# Nanobody swaps against a Massilia DUF4926 protein

The surface covered by this nanobody is a patch of β-strands, the loops beside them and a little helix, with aromatic, aliphatic and acidic side chains close together. It belongs to a DUF4926 domain-containing protein from Massilia sp. CF038, and the sequence used may be just one domain. All structures and effects on binding here are computed, not measured.

Target sequence: MVDPKIKLYDAVRIKGLSQPHVFESDCFNMRQPRVGDVAYVIEIYEGPPGYELECSGENGITEWLLAFSPEEVELEKVAGSANG

Starting nanobody: QVQLQESGGGLVQPGGSLRLSCAASGTGYIIFTMGWYRQAPGKERELVASIYGAGLTSYAESVEGRFTISRDNVKNTLYLQMNSLKPEDTAMYYCRDGLTYSWGQGTQVTVSS

Structure prediction before any mutation:
Amino acid sequence: MVDPKIKLYDAVRIKGLSQPHVFESDCFNMRQPRVGDVAYVIEIYEGPPGYELECSGENGITEWLLAFSPEEVELEKVAGSANG
Amino acid sequence: QVQLQESGGGLVQPGGSLRLSCAASGTGYIIFTMGWYRQAPGKERELVASIYGAGLTSYAESVEGRFTISRDNVKNTLYLQMNSLKPEDTAMYYCRDGLTYSWGQGTQVTVSS
């Protein structure tokens, strides 16, 4: 079940990753996600529930763009996030 | 329980085209982040193309410019348009859900003169 306080385009920090994420390198995925990464919520899914998150580096280059089930990831909203 | 079913494979001559389909079913299930993979005999399964929830796409270098991934959320179906096919594209092709990690059963593509 997704956290109802997390909205599209919020900035979130990864606080925990509880399952190995299946990762395949491509032009949007240069590395695995890590605890401590800050990412933006690009999509929120309902069937089944999930988040699509994007983490970009300093120059705006996407480091990863991945979908997570709510069970795979623990998220914390960061300052400047929109409320829904 | 999600189910994925590929179709549209077959035998085609070099330079030909095929369109693969991956129909998704399951109560409340909607495809968003998806990928096409392929496995040739004696080789490991490899990612061919991805489509993300926001509609962004990514391709393996070996197929870029020739293959196009797309989805139709009304039909809950993922597609792979394959043009300018080469013998090295011969493989079993699979779709995979990037959120649930579910796989389809595969459809064979054979490119041969």

Numbering is sequential along each chain, with no antibody scheme applied. Every swap is in the binder. Each trial is built on and compared with the reference, the best design so far, which begins as the starting nanobody.

## The binder's CDR loops

Trial 1 combines G28I, F32Y and T33V in CDR1 with Y101I in CDR3. The reference has no reliable placement on the target, so the old residues have no known partners. The predicted effect is negative. The variant also fails to settle, and no single swap can be blamed.

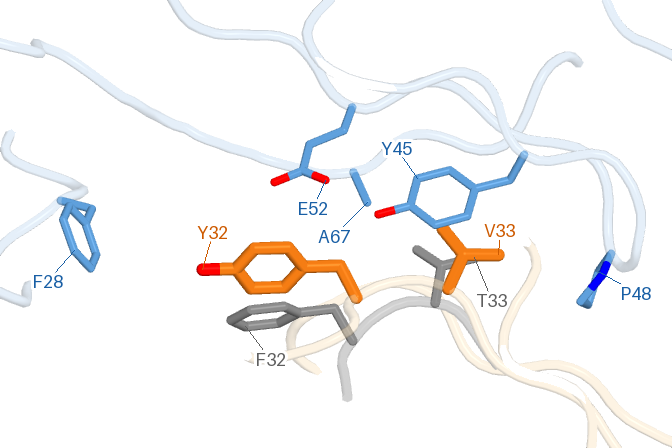
T33V and F32Y near target F28, Y45, P48, E52 and A67, with the old binder laid onto the new pose; old side chains are gray, new ones orange and target residues blue. Throughout, dashed lines are the polar contacts of just the one model drawn; the text follows the consensus of the predictions, so the two can differ.

Trial 2 makes S58D in CDR2, where the serine has no established contacts. Computed binding goes down. The added negative charge may suit this acidic target poorly, but without a dependable pose that is a guess.

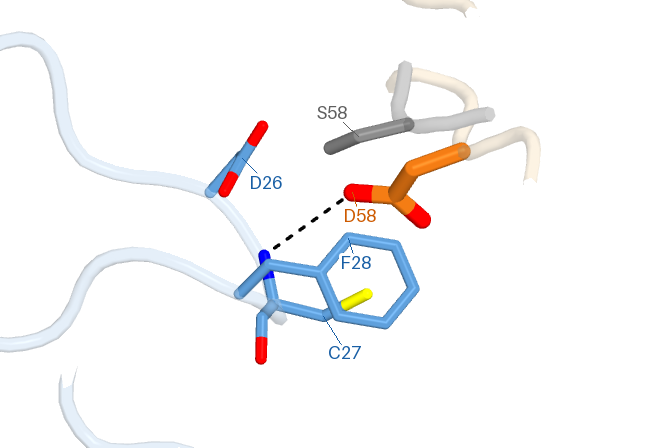
S58D with target D26, C27 and F28.

Trial 3 makes L56N, replacing a hydrophobic CDR2 residue of unknown partners with a polar one. The predicted effect is negative. The placement stays uncertain, so no contacts explain the drop.

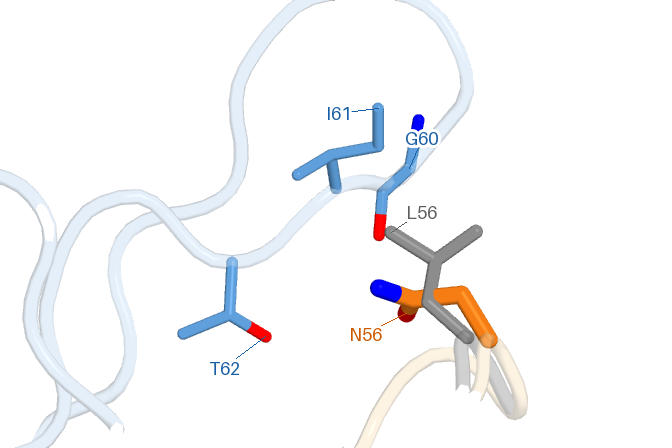
L56N near target G60, I61 and T62, with the old binder laid onto the new pose.

Trial 4 makes Y101R in CDR3, again at a position with no assigned contacts. Computed binding goes up, and this design becomes the reference. The binder now has a defined pose, in which R101 forms a salt bridge with target E72 and hydrogen bonds to target H21 and the backbone of target A67. Arginine's long reach and charged, hydrogen-donating tip probably provide an anchor that tyrosine cannot.

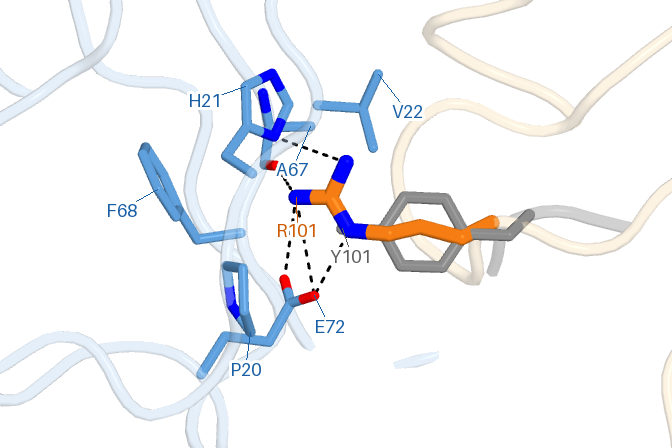
Y101R with target P20, H21, V22, A67, F68 and E72.

## Around target Y45, P48 and A67

Trial 5 makes L99F in CDR3. The leucine rests against target Y45, P48, G50, A67, F68 and S69. The predicted effect is negative, and the pose becomes uncertain. A bulkier ring may be hard to seat with the surrounding binder residues as they stand.

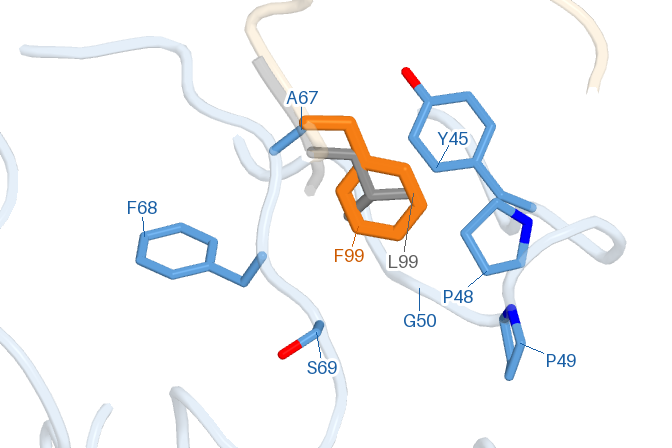
L99F with target Y45, P48, P49, G50, A67, F68 and S69.

Trial 6 makes I30L in CDR1, where the isoleucine's backbone hydrogen bonds to the backbone of target G47. Computed binding is essentially unchanged, and the reference stays. L30 keeps no consistent contact with the target, so this design seems to manage without that bond.

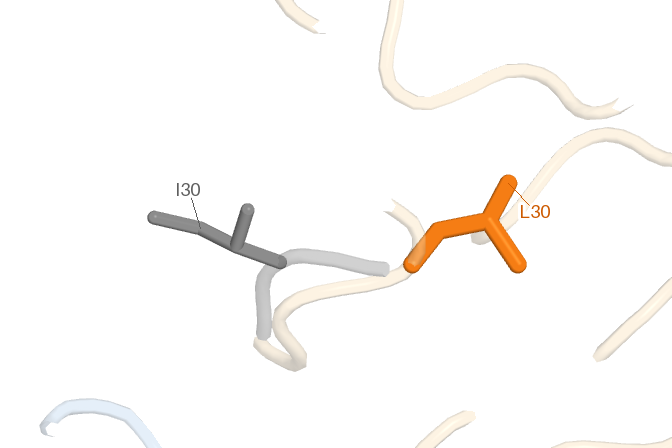
I30L, with the old binder laid onto the new pose and no target residue close enough to draw.

Trial 7 combines F32W and T33Y in CDR1 with L99F and T100I in CDR3. In the reference, F32 lies against target Y45, T33 hydrogen bonds to target E52, L99 occupies the site just described, and T100 touches target P48. The predicted effect is positive, and all four swaps are carried forward.

W32 packs against target E43 and Y45 and hydrogen bonds to the backbone of target E46. Y33 gives up target E52 for packing against target A67 and a hydrogen bond to the backbone of target L65. F99 adds target P49 to the leucine's partners, while I100 stays on target P48. Nearby, binder A54 gains contact with target I42 and a backbone hydrogen bond to target E52. Binder Y29 leaves target P48, and binder S58 leaves target D26 and C27.

The larger side chains plausibly cover this surface more fully, though the gain belongs to the set. L99F alone lowered computed binding, so its effect appears to depend on its neighbors.

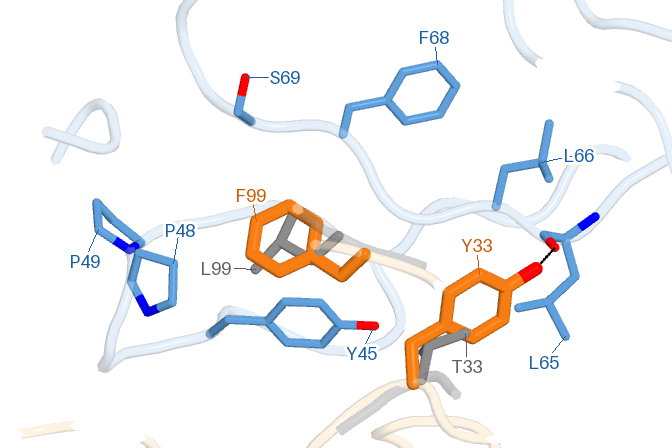
L99F and T33Y with target Y45, P48, P49, L65, L66, F68 and S69.

Trial 8 makes I30L on this reference, where I30 still has its backbone bond to target G47. Computed binding goes down sharply, and no dependable pose remains. Either residue can form a backbone bond, so the contacts do not explain this. Isoleucine's branching near the backbone may support a CDR1 shape that matters more once W32 and Y33 are present.

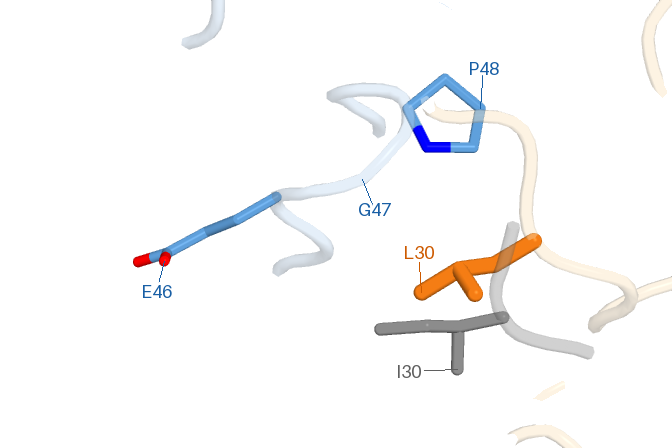
I30L with target E46, G47 and P48.

Trial 9 makes Y33H. The tyrosine hydrogen bonds to the backbone of target L65 and lies against target A67. The predicted effect is strongly negative, with the binder no longer reliably placed. Histidine keeps a ring but is shorter and more polar, and probably cannot supply both the reach and the packing.

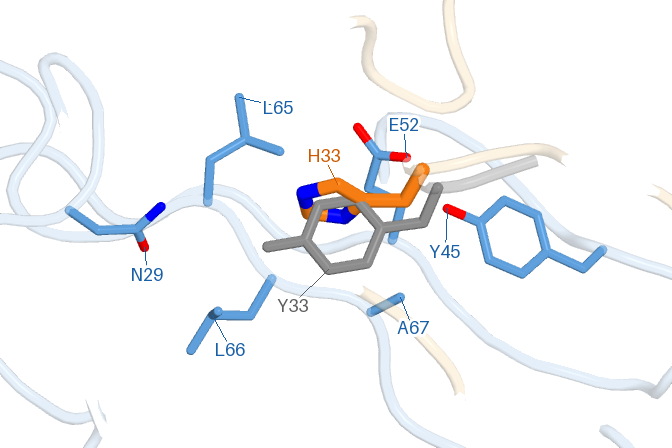
Y33H with target N29, Y45, E52, L65, L66 and A67.

## Target F28 and the neighboring strands

Trial 10 makes T57I in CDR2, at a threonine that only grazes target F28. Computed binding falls steeply and the pose is lost. So slight a contact does not account for this; the threonine may help hold CDR2 in shape.

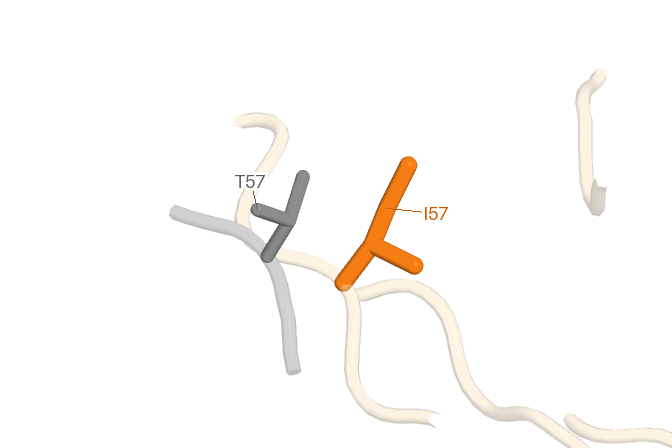
T57I, with no target residue close enough to draw.

Trial 11 makes Y33A, at the tyrosine that meets target L65 and A67. The predicted effect is strongly negative, leaving no clear placement. Alanine has neither ring nor hydroxyl. Taken with the histidine result, this suggests that the present interface relies on tyrosine's full length.

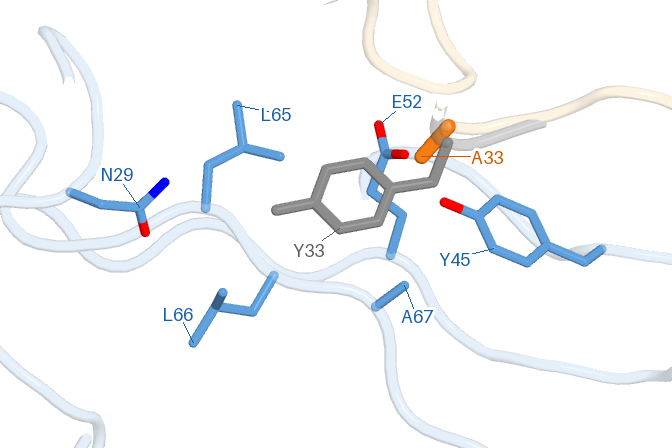
Y33A near target N29, Y45, E52, L65, L66 and A67, with the variant laid onto the earlier design's pose.

Trial 12 makes L56S in CDR2, where the leucine packs against target F28. Down goes computed binding, by a wide margin, and the pose becomes unreliable. Serine and, earlier, asparagine both fare worse than leucine, which suggests a preference for hydrophobic bulk here.

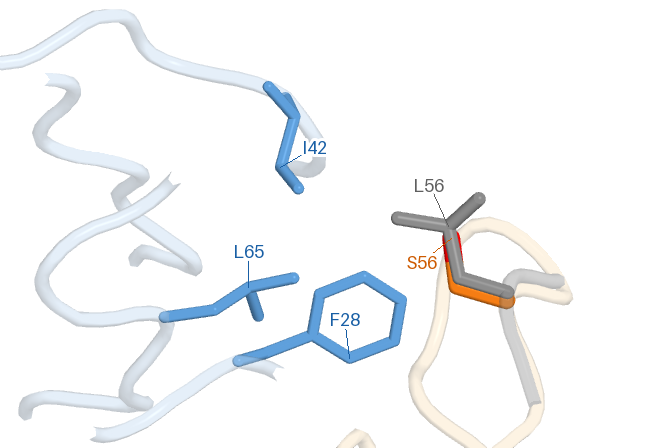
L56S near target F28, I42 and L65, with the variant laid onto the earlier design's pose.

Trial 13 makes S58K, at a serine that now touches target F28. The predicted effect is positive, and K58 joins the reference. The lysine also lies against target F28. Binder W32 gains packing with target E46, and binder Y33 with target L65 and L66. Meanwhile binder Y52 loses its contacts with target D26 and F28, and binder L56 leaves target F28, so the leucine's value may extend beyond that contact.

Lysine's long carbon chain can cover an aromatic ring, and its charge may suit the acidic loop around target D26. That would also fit the poor result for aspartate, although no salt bridge appears.

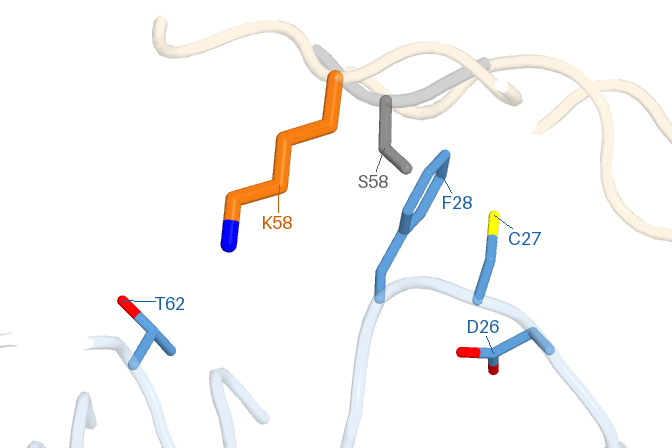
S58K with target D26, C27, F28 and T62.

Trial 14 makes Y59I in CDR2, where the tyrosine just brushes target F28. The predicted effect is neutral, and the swap is not kept. I59 is equally peripheral, while binder A54 loses touch with target I42. The ring at this position seems to contribute little.

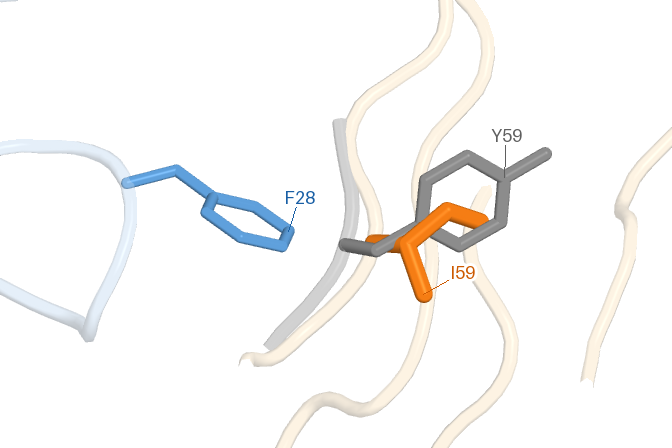
Y59I with target F28.

## Across the face, from target P48 to F28

Trial 15 makes F99L in CDR3. The phenylalanine contacts target Y45, P48, P49, G50, A67, F68 and S69. Computed binding goes down. Leucine no longer reaches target P49 or G50. Binder Y29 regains target P48, but binder Y33, A54 and R96 lose packing with target L65, I42 and E24, respectively. This isolates a benefit of F99 in the current background, where its ring probably fills the site better, despite the opposite preference in trial 5.

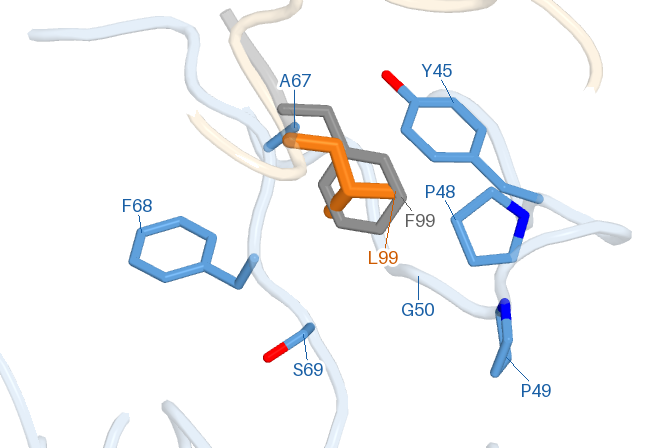
F99L with target Y45, P48, P49, G50, A67, F68 and S69.

Trial 16 makes R101P. The arginine hydrogen bonds to target H21 and pairs with target E72. The predicted effect is negative and large, and the binder loses its defined position. Proline offers neither charge nor a hydrogen bond donor, and it constrains the backbone, so lost anchoring and a distorted CDR3 may both contribute.

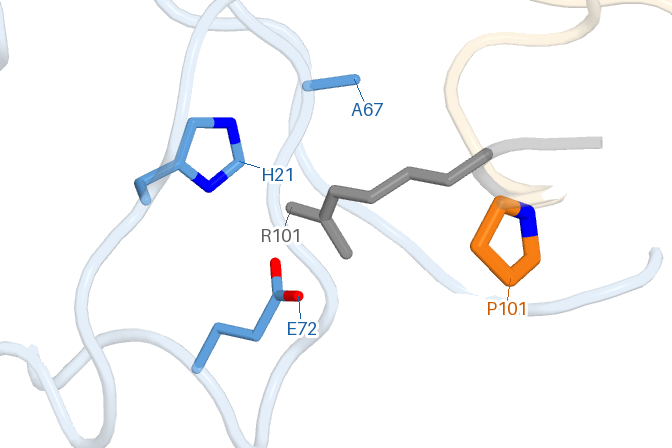
R101P near target H21, A67 and E72, with the variant laid onto the earlier design's pose.

Trial 17 makes Y29F in CDR1, removing the hydroxyl from a residue in faint contact with target G47. Computed binding goes down. F29 packs against target P48 and binder R101 picks up target F23, while binder A54 loses target I42. That same loss accompanied a neutral result in trial 14, so the contacts give no clear reason for the decline.

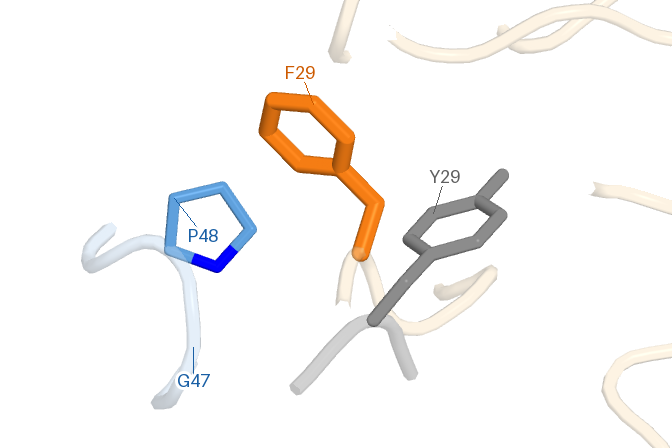
Y29F with target G47 and P48.

Trial 18 makes S50N in CDR2, where the serine sits against target F28. The predicted effect is positive, and the swap is kept. N50 has the same partner and no new hydrogen bond to the target. Its larger, flat amide may fit the ring more closely, though the contacts alone do not show why it helps.

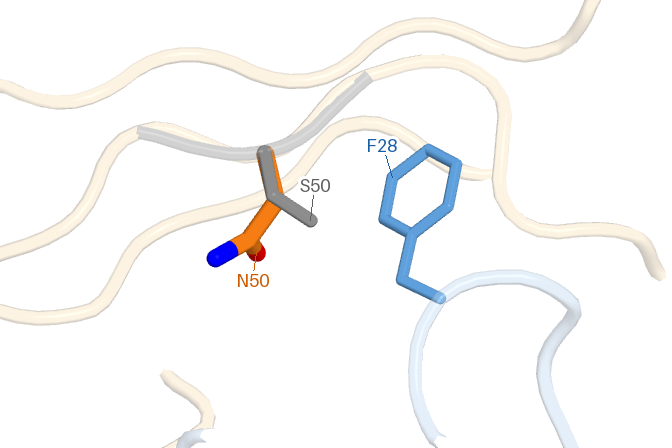
S50N with target F28.

## The whole interface

The best design is that of trial 18, carrying F32W, T33Y, S50N, S58K, L99F, T100I and Y101R. Its computed binding is far above that of the starting nanobody, and its interface is predicted with confidence.

Final nanobody: QVQLQESGGGLVQPGGSLRLSCAASGTGYIIWYMGWYRQAPGKERELVANIYGAGLTKYAESVEGRFTISRDNVKNTLYLQMNSLKPEDTAMYYCRDGFIRSWGQGTQVTVSS

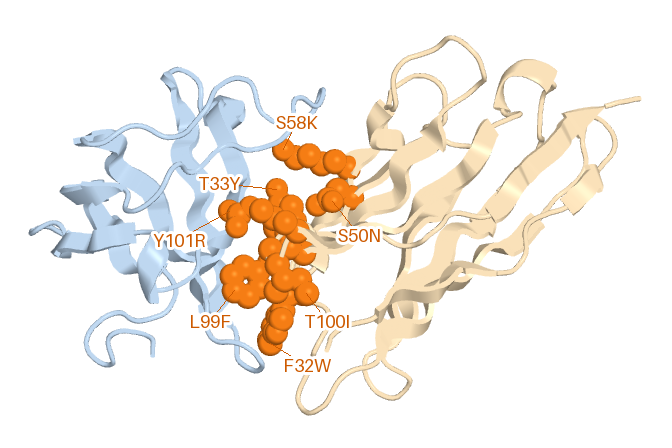
The final complex, with the target pale blue, the binder pale orange and side chains that differ from the start as orange spheres.

The predictions favor aromatic coverage of the target's strands and proline-containing loop. Binder F99 spans the site from target Y45 and P48 to F68 and S69, and binder Y33 both packs and hydrogen bonds along target L65 to A67. Binder W32 covers target E43 and Y45 and binder I100 touches target P48, though neither is tested alone. Backbone hydrogen bonds join binder I30 to target G47, and binder G53 and A54 to target E52.

Around this core, the predictions favor positive charge. Binder R101 engages target E72 and H21, and the original binder R96 pairs with target E24. Target F28 is covered by binder N50, K58 and framework residue L47, with asparagine preferred over serine at 50 and lysine over serine at 58.

In the binder, the predictions argue against shortening Y33, putting proline at 101, making 56 polar or making 58 acidic. They also favor keeping Y29, I30 and T57, whose modest contacts understate the computed cost of the swaps tried there. Preferences at 30 and 99 change with the background, so swaps there are best judged together with their neighbors.